# Designing a nanobody against the ATPase epsilon subunit

The target is the epsilon subunit of the F-type H+-transporting ATPase from Peptostreptococcus, possibly just one domain of it.

Target sequence: MFKLKVVTPHKTFYDEIAEMVIFKTIVGDRAILRGHVPIVTGIKEGKLKIKKDGKFMYAEIGNGFVTVDPNSETVIVTERAEWGAEE

The binder is a 116-residue nanobody (VHH), numbered sequentially rather than by an antibody scheme.

Starting sequence: EVQLVESGGGQVETGGSLRLSCQASGSISRFSAMAWFRQRPGKEREFVATIVSVGNRKTYGSSVKGRFTISRDNAKSTVYLQMNSLKPEDTAVYYCYAHNRDIHSWGQGTQVTVSS

Backbone model:
Amino acid sequence: MFKLKVVTPHKTFYDEIAEMVIFKTIVGDRAILRGHVPIVTGIKEGKLKIKKDGKFMYAEIGNGFVTVDPNSETVIVTERAEWGAEE
Amino acid sequence: EVQLVESGGGQVETGGSLRLSCQASGSISRFSAMAWFRQRPGKEREFVATIVSVGNRKTYGSSVKGRFTISRDNAKSTVYLQMNSLKPEDTAVYYCYAHNRDIHSWGQGTQVTVSS
Repeated sequence: MFKLKVVTPHKTFYDEIAEMVIFKTIVGDRAILRGHVPIVTGIKEGKLKIKKDGKFMYAEIGNGFVTVDPNSETVIVTERAEWGAEE
Repeated sequence: EVQLVESGGGQVETGGSLRLSCQASGSISRFSAMAWFRQRPGKEREFVATIVSVGNRKTYGSSVKGRFTISRDNAKSTVYLQMNSLKPEDTAVYYCYAHNRDIHSWGQGTQVTVSS
């Protein structure tokens, strides 16, 4: 598990522990889990999937970027974020 | 608490250049990433560019790639956005953003207007 924060210009949308987060990039989907190497990369608008307590939560997000630090702490900065229906 | 102040906006003709500055109230080396977003008239804020503190890695939005360059100067506590080959579609309020694991901050914005 790792700390995940999702930030928009208006608010902090998510600020809790997560098991996994999946987002779109220009070259495809990418997943972050604990132990992922430090990166910065762009995010393409679309679906964001957050796994917590064995369940996925879904959000629609805009373009943006993600940073992952050496402790797997992950910050997504995006134009917008809204919770979607579970699938 | 950190304040970010943008400057360098203004009016310029199509094909022209501008350099935006974002000055932080403290050292920018304490942020893991700094970025620019913009809000075009009638649109939501959109991602423009980001730079991280380690390795100086940069990422750009597709509409500005090849025309805009983000950079930072730690000694001046400043992040820059060099905007070249400006188009009317680049007319927007440009916002600076910065974060580390504990805090994040947005600037107040600076207006850029590109005339035909």

The site is mostly β-strand, with hydrophobic target residues such as Val7, Val40, Phe65 and Val77 among polar and charged neighbors. All structures and binding outcomes here come from computation, and none is measured. Each step mutates the parent sequence, meaning the best design so far, and is compared with it.

## 1. T50E+Y97L

Thr50 in the binder's CDR2 packs against target Phe65, and Tyr97 in CDR3 against target Phe65 and Val77. The variant ranks far lower, with no reliable pose. A carboxylate beside a hydrophobic ring and the loss of an aromatic side chain are both plausible causes.

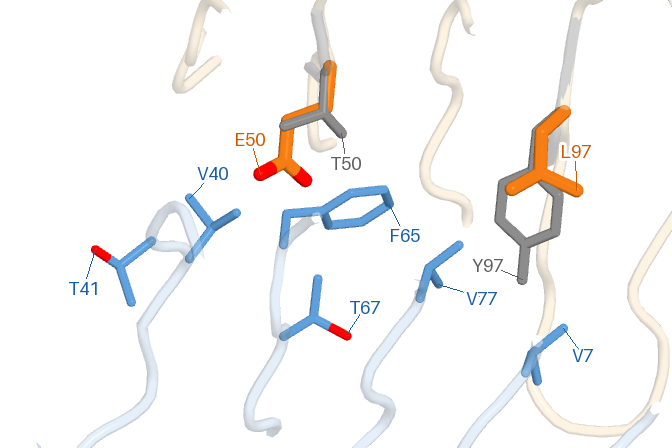
T50E+Y97L is overlaid on the parent's pose near target Val40, Phe65 and Val77, with old side chains gray, new ones orange and target residues blue. Only one of the repeated predictions is pictured each time, with dashes for its possible hydrogen bonds; the description keeps to bonds found in a majority of the models.

## 2. T59K+Y97R

Binder Thr59, in CDR2, grazes target Thr41 and Gly42, while Tyr97 rests on target Phe65 and Val77. The prediction is a large loss, and the binding mode becomes uncertain. Arginine probably brings charge to a surface that cannot compensate for it, though the lysine may contribute.

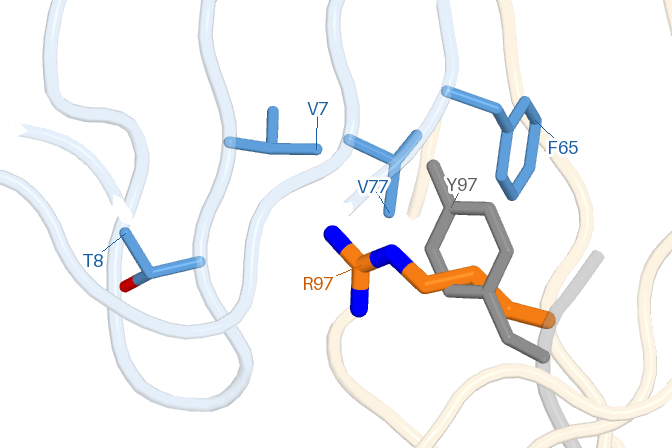
Y97R is shown with target Val7, Phe65 and Val77.

## 3. A33L+R101N

Ala33 in CDR1 sits against target Phe65, and Arg101 in CDR3 just reaches target Lys5 and Glu73. This pair comes out behind in the prediction, without a dependable pose. Leucine may crowd a space suited to a methyl group, but its effect cannot be separated from the asparagine's.

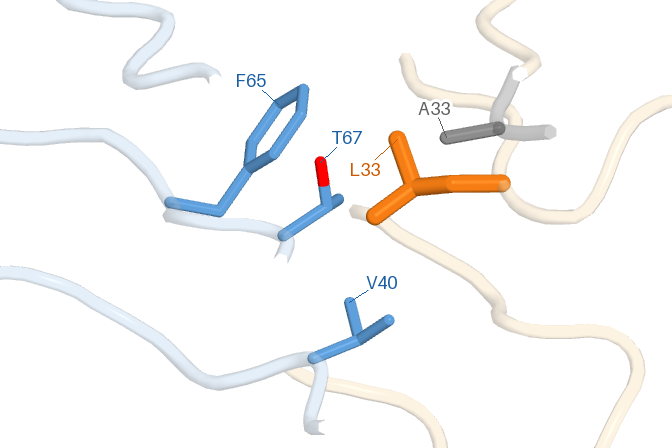
A33L is shown with target Val40, Phe65 and Thr67.

## 4. Y97V

Only binder Tyr97 changes, giving up the ring that meets target Phe65 and Val77. The mutation is predicted to destabilize the complex severely, and no trustworthy pose emerges. Hydrophobicity alone is evidently insufficient: valine likely lacks the reach and flat surface of tyrosine.

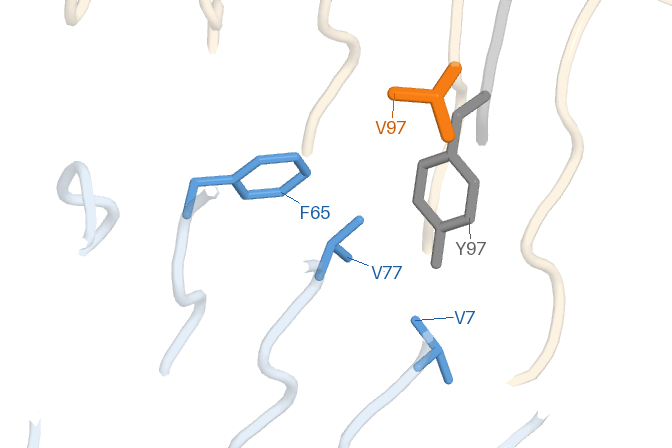
Y97V is shown with target Val7, Phe65 and Val77.

## 5. V52G+R57Q+H99S+H104Y

In CDR2, Val52 packs on target Val40 and Arg57 brushes it. In CDR3, His99 contacts target Phe65, Thr67 and Val75, hydrogen-bonding to Thr67, while His104 lies on target Val7.

The combination ranks lower. Gln57 gains hydrogen bonds to the target backbone at Pro38 and Val40, and Tyr104 keeps the Val7 contact. However, Gly52 and Ser99 hardly reach the target, and binder Arg45 leaves target Pro9. The lost packing and Thr67 bond probably outweigh the gains.

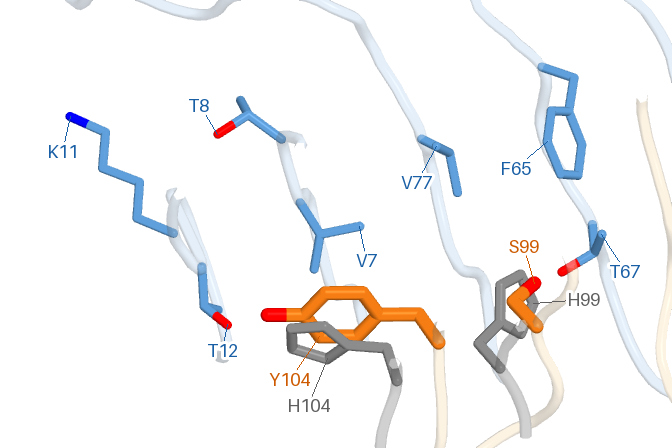
H99S+H104Y is shown with target Val7, Thr12, Phe65 and Thr67.

## 6. V52W

Tryptophan replaces the binder valine that touches target Val40. The result is a predicted loss, with the nanobody's placement left in doubt. The indole may be too bulky for this space.

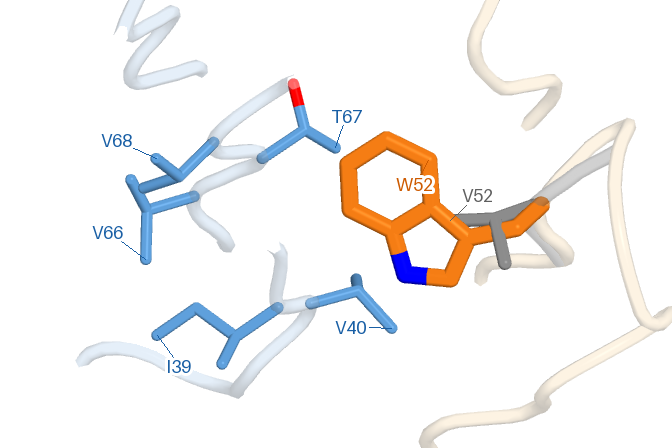
V52W is overlaid on the parent's pose near target Ile39, Val40 and Thr67.

## 7. T50S+Y97W+H99A+R101Y

Binder Thr50, Tyr97 and His99 all contact target Phe65, and Arg101 lies lightly against target Lys5 and Glu73. The variant falls far behind in the prediction and has no convincing pose. Reshaping so much around Phe65 probably spoils the fit, and alanine cannot hydrogen-bond to target Thr67 as histidine does.

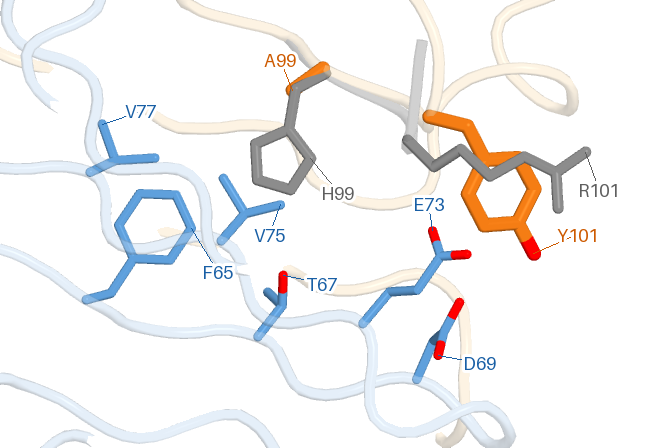
H99A+R101Y is overlaid on the parent's pose near target Phe65, Thr67 and Glu73.

## 8. T50I+Y97L

Binder Thr50 and Tyr97, both against target Phe65, become aliphatic. The design ranks much lower, again without a reliable pose. Since step 1 fares similarly, charge at position 50 cannot explain both results, and the shared Y97L is the likelier cause.

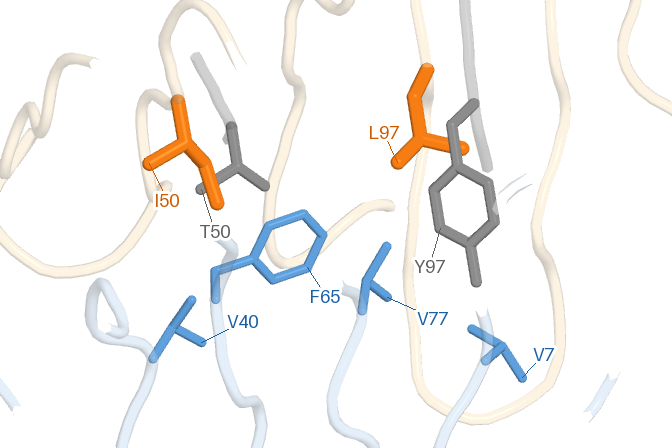
T50I+Y97L is shown with target Val40, Phe65 and Val77.

## 9. V52I

Binder Val52, beside target Val40, grows by one carbon. The ranking is essentially unchanged, so the parent sequence stays. Ile52 makes the same contact, suggesting room for a modest branched side chain but no reward for the extra carbon.

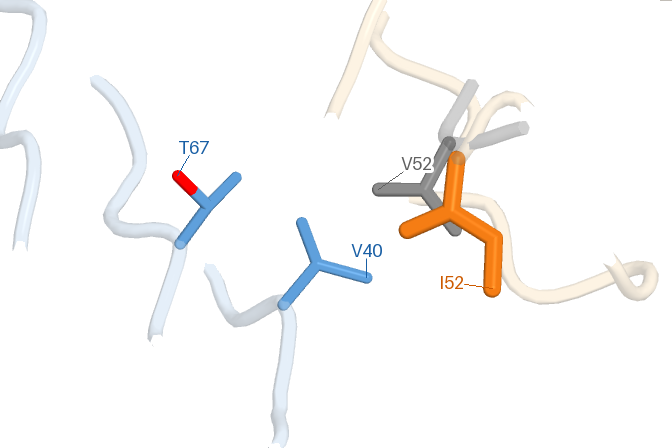
V52I is shown with target Val40 and Thr67.

## 10. T50Y+R57F+T59Q+Y97W

Binder Thr50 and Tyr97 pack on target Phe65, while Arg57 and Thr59 skim the target strand from Val40 to Gly42. Together the mutations bring a large predicted loss and an unresolved pose. Larger rings at 50 and 97 may overfill the space around Phe65, although no single mutation can be blamed.

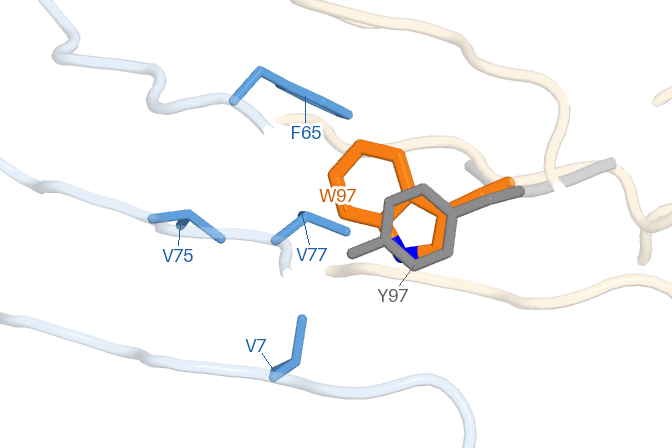
Y97W is shown with target Phe65, Val75 and Val77.

## 11. S32Y

Ser32 in the binder's CDR1 has no steady contact with the target. Tyrosine here is predicted to stabilize the complex, and the variant becomes the parent sequence.

Tyr32 packs on target Thr67, Val68 and Asp69 and hydrogen-bonds to the Val68 backbone. Binder Trp106 also gains contact with target Val77. The longer side chain apparently reaches unused surface, offering both a ring for packing and a hydroxyl for the backbone.

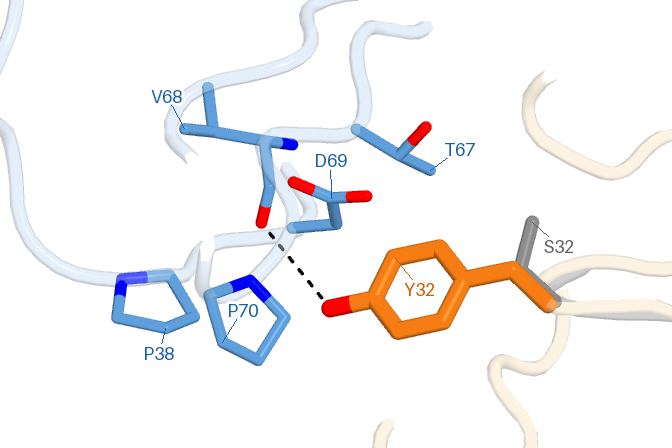
S32Y is shown with target Thr67, Val68 and Asp69.

## 12. A33N

In the new parent, binder Ala33 only grazes target Phe65 and Thr67. Asparagine ranks far lower. It retains just a faint touch on Thr67, and neighboring Tyr32 loses target Asp69. Together with step 3, this suggests that position 33 must stay small, though the modest contact changes do not fully explain so large a loss.

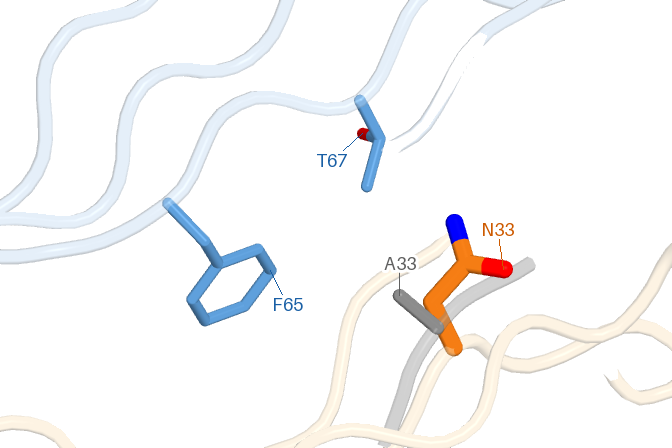
A33N is shown with target Phe65 and Thr67.

## 13. H99R

Binder His99 nestles against target Phe65, Thr67 and Val75 and hydrogen-bonds to Thr67. Arginine is predicted to destabilize the complex greatly, leaving no credible pose. A long, charged chain probably cannot combine packing and hydrogen bonding as the compact imidazole does.

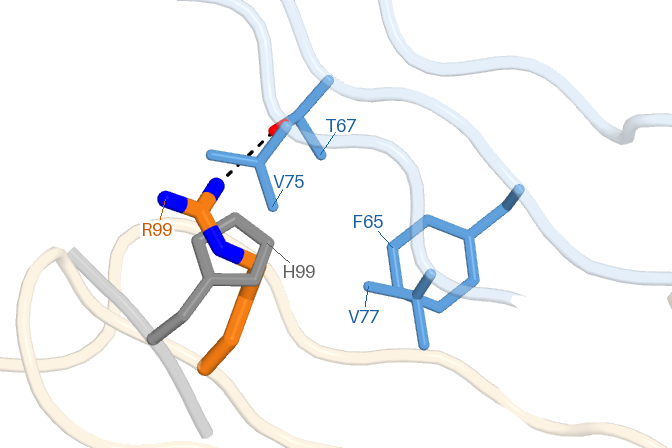
H99R is shown with target Phe65, Thr67 and Val75.

## 14. Y32W+T59I+R101S+I103L

Binder Tyr32 covers target Thr67 to Asp69, Thr59 now packs on target Thr41, Arg101 meets target Glu73, and Ile103 brushes target Lys5. The variant comes out behind in the prediction.

Ile59 spreads across target Val40 to Gly42 and Ser101 hydrogen-bonds to Glu73, while Leu103 makes no steady contact. Trp32 keeps only Asp69, so losing the tyrosine's wider packing and backbone bond may be the main cost.

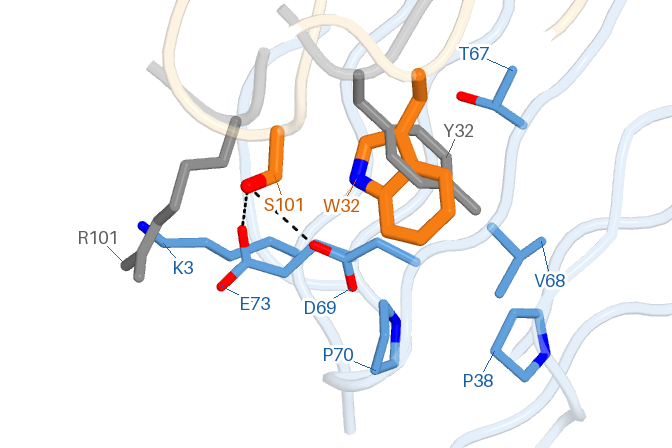
Y32W+R101S is shown with target Thr67, Val68, Asp69 and Glu73.

## 15. Y97R+R101S

Binder Tyr97 contacts target Phe65 and Val77, and Arg101 contacts target Glu73. A large predicted loss follows, with no settled pose. Ser101 is compatible with a defined pose in step 14, so suspicion falls on Arg97, as in step 2.

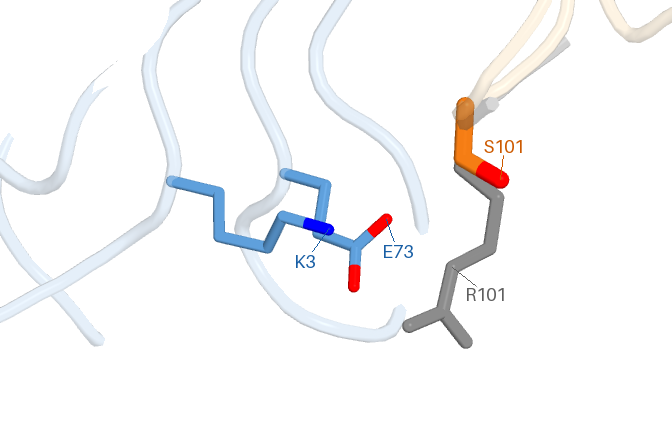
R101S is overlaid on the parent's pose near target Lys3 and Glu73.

## 16. T50P+R57W+T59V+Y97M

Binder Thr50 and Tyr97 rest on target Phe65, Arg57 on target Val40 and Thr59 on target Thr41. The design ranks far lower.

Pro50 and Met97 still touch Phe65, and Trp57 and Val59 meet Val40, but the pose shifts. Binder His99 loses Phe65 and its hydrogen bond to target Thr67, and Tyr32 loses target Asp69. Keeping local contacts seems insufficient when neighbors are pulled out of position.

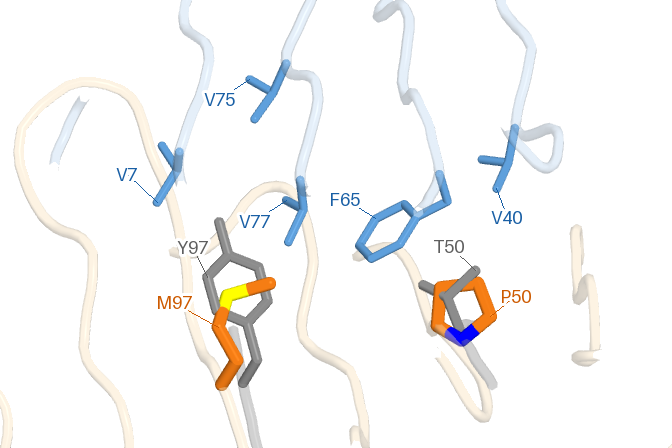
T50P+Y97M is shown with target Val40, Phe65 and Val77.

## 17. V54T+D102S

Val54 in CDR2 has no steady target contact, and Asp102 in CDR3 has a backbone hydrogen bond with target Lys5. The pair comes out ahead in the prediction and is carried forward. Thr54 remains out of steady contact and Ser102 only brushes Lys5, so the contacts do not explain the gain.

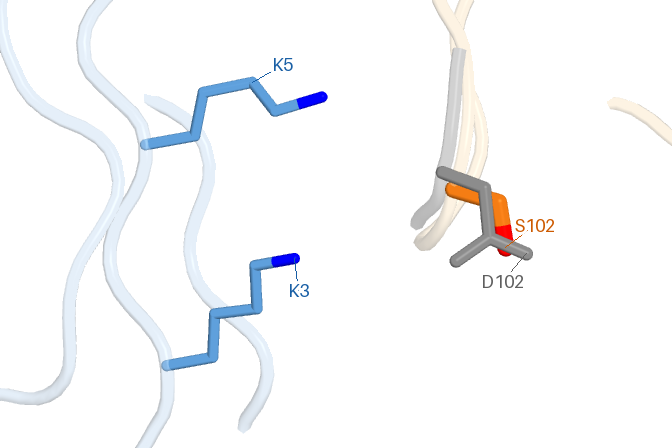
D102S is shown with target Lys3 and Lys5.

## 18. R57K+T59S+I103T+H104Y

Binder Arg57 packs on target Val40 and hydrogen-bonds to the backbone of target Pro38. Thr59 lies on target Thr41, Ile103 grazes target Lys5, and His104 rests on target Val7. The variant ranks far higher and becomes the parent sequence.

Lys57 packs on Pro38 and Val40, Ser59 hydrogen-bonds to the target's Gly42 backbone, and Thr103 has no steady contact. Tyr104 spans Lys5 and Val7 and hydrogen-bonds to target Thr12. Binder Arg45 and Trp106 add backbone-mediated bonds with target Asn63 and Thr8, respectively, although binder Glu44 nears the like-charged target Glu79.

The new hydrogen bonds plausibly drive the gain, but credit belongs to the set: H104Y also appears in step 5, without the Thr12 bond.

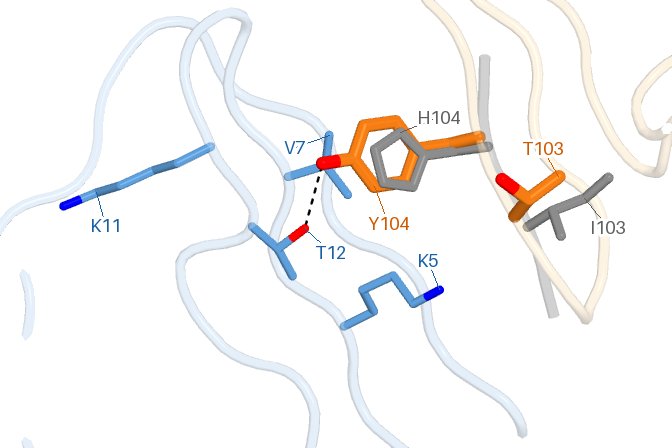
I103T+H104Y is shown with target Lys5, Val7 and Thr12.

## 19. Y32W+S59F+H99R+S102Y

Binder Tyr32 packs on target Thr67 and Asp69, Ser59 and His99 hydrogen-bond to target Gly42 and Thr67, respectively, and Ser102 skims target Lys5. The prediction is a heavy loss with no reliable pose, so the parent stands. H99R may suffice to explain this, given step 13, and phenylalanine also removes the Ser59 hydroxyl.

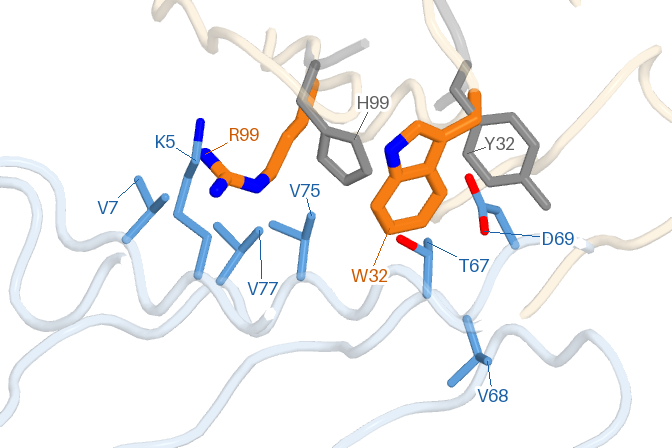
Y32W+H99R is overlaid on the parent's pose near target Thr67, Asp69 and Val75.

## What this target wants

The best design comes from step 18 and carries S32Y+V54T+R57K+T59S+D102S+I103T+H104Y. It ranks far higher than the start, with a confidently predicted interface.

Final sequence: EVQLVESGGGQVETGGSLRLSCQASGSISRFYAMAWFRQRPGKEREFVATIVSTGNKKSYGSSVKGRFTISRDNAKSTVYLQMNSLKPEDTAVYYCYAHNRSTYSWGQGTQVTVSS

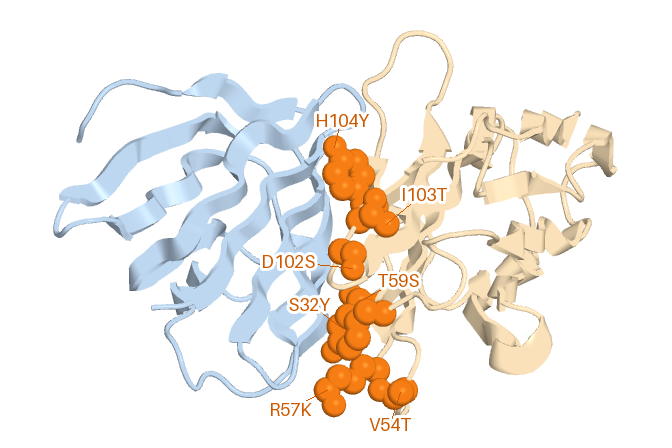
The final complex shows the target in pale blue, the binder in pale orange, and side chains that differ from the start as orange spheres.

The predictions favor preserving the core around target Phe65 and Val77. Binder Tyr97 supplies a ring there, and every variant replacing it ranks far lower, though only valine is tested alone. His99 adds compact packing and a hydrogen bond to target Thr67. Binder Ala35, Phe37, Phe47 and Thr50 also surround Phe65, although the first three are never varied and Thr50 changes only alongside Tyr97.

Around this core, the predictions favor tyrosine at binder position 32, over target Thr67 and Asp69, a small residue at 33, and valine or isoleucine at 52, against target Val40. As a group with Thr103, they also favor Lys57, Ser59 and Tyr104, which combine packing with hydrogen bonds at the edges. In the final model, binder Arg101 forms salt bridges with target Asp69 and Glu73, and binder Glu44 with target Arg80.

The predictions argue against replacing Tyr97, putting arginine at 99, enlarging Ala33 or placing tryptophan at 52. They favor leaving the hydrophobic center intact and extending contacts around its rim.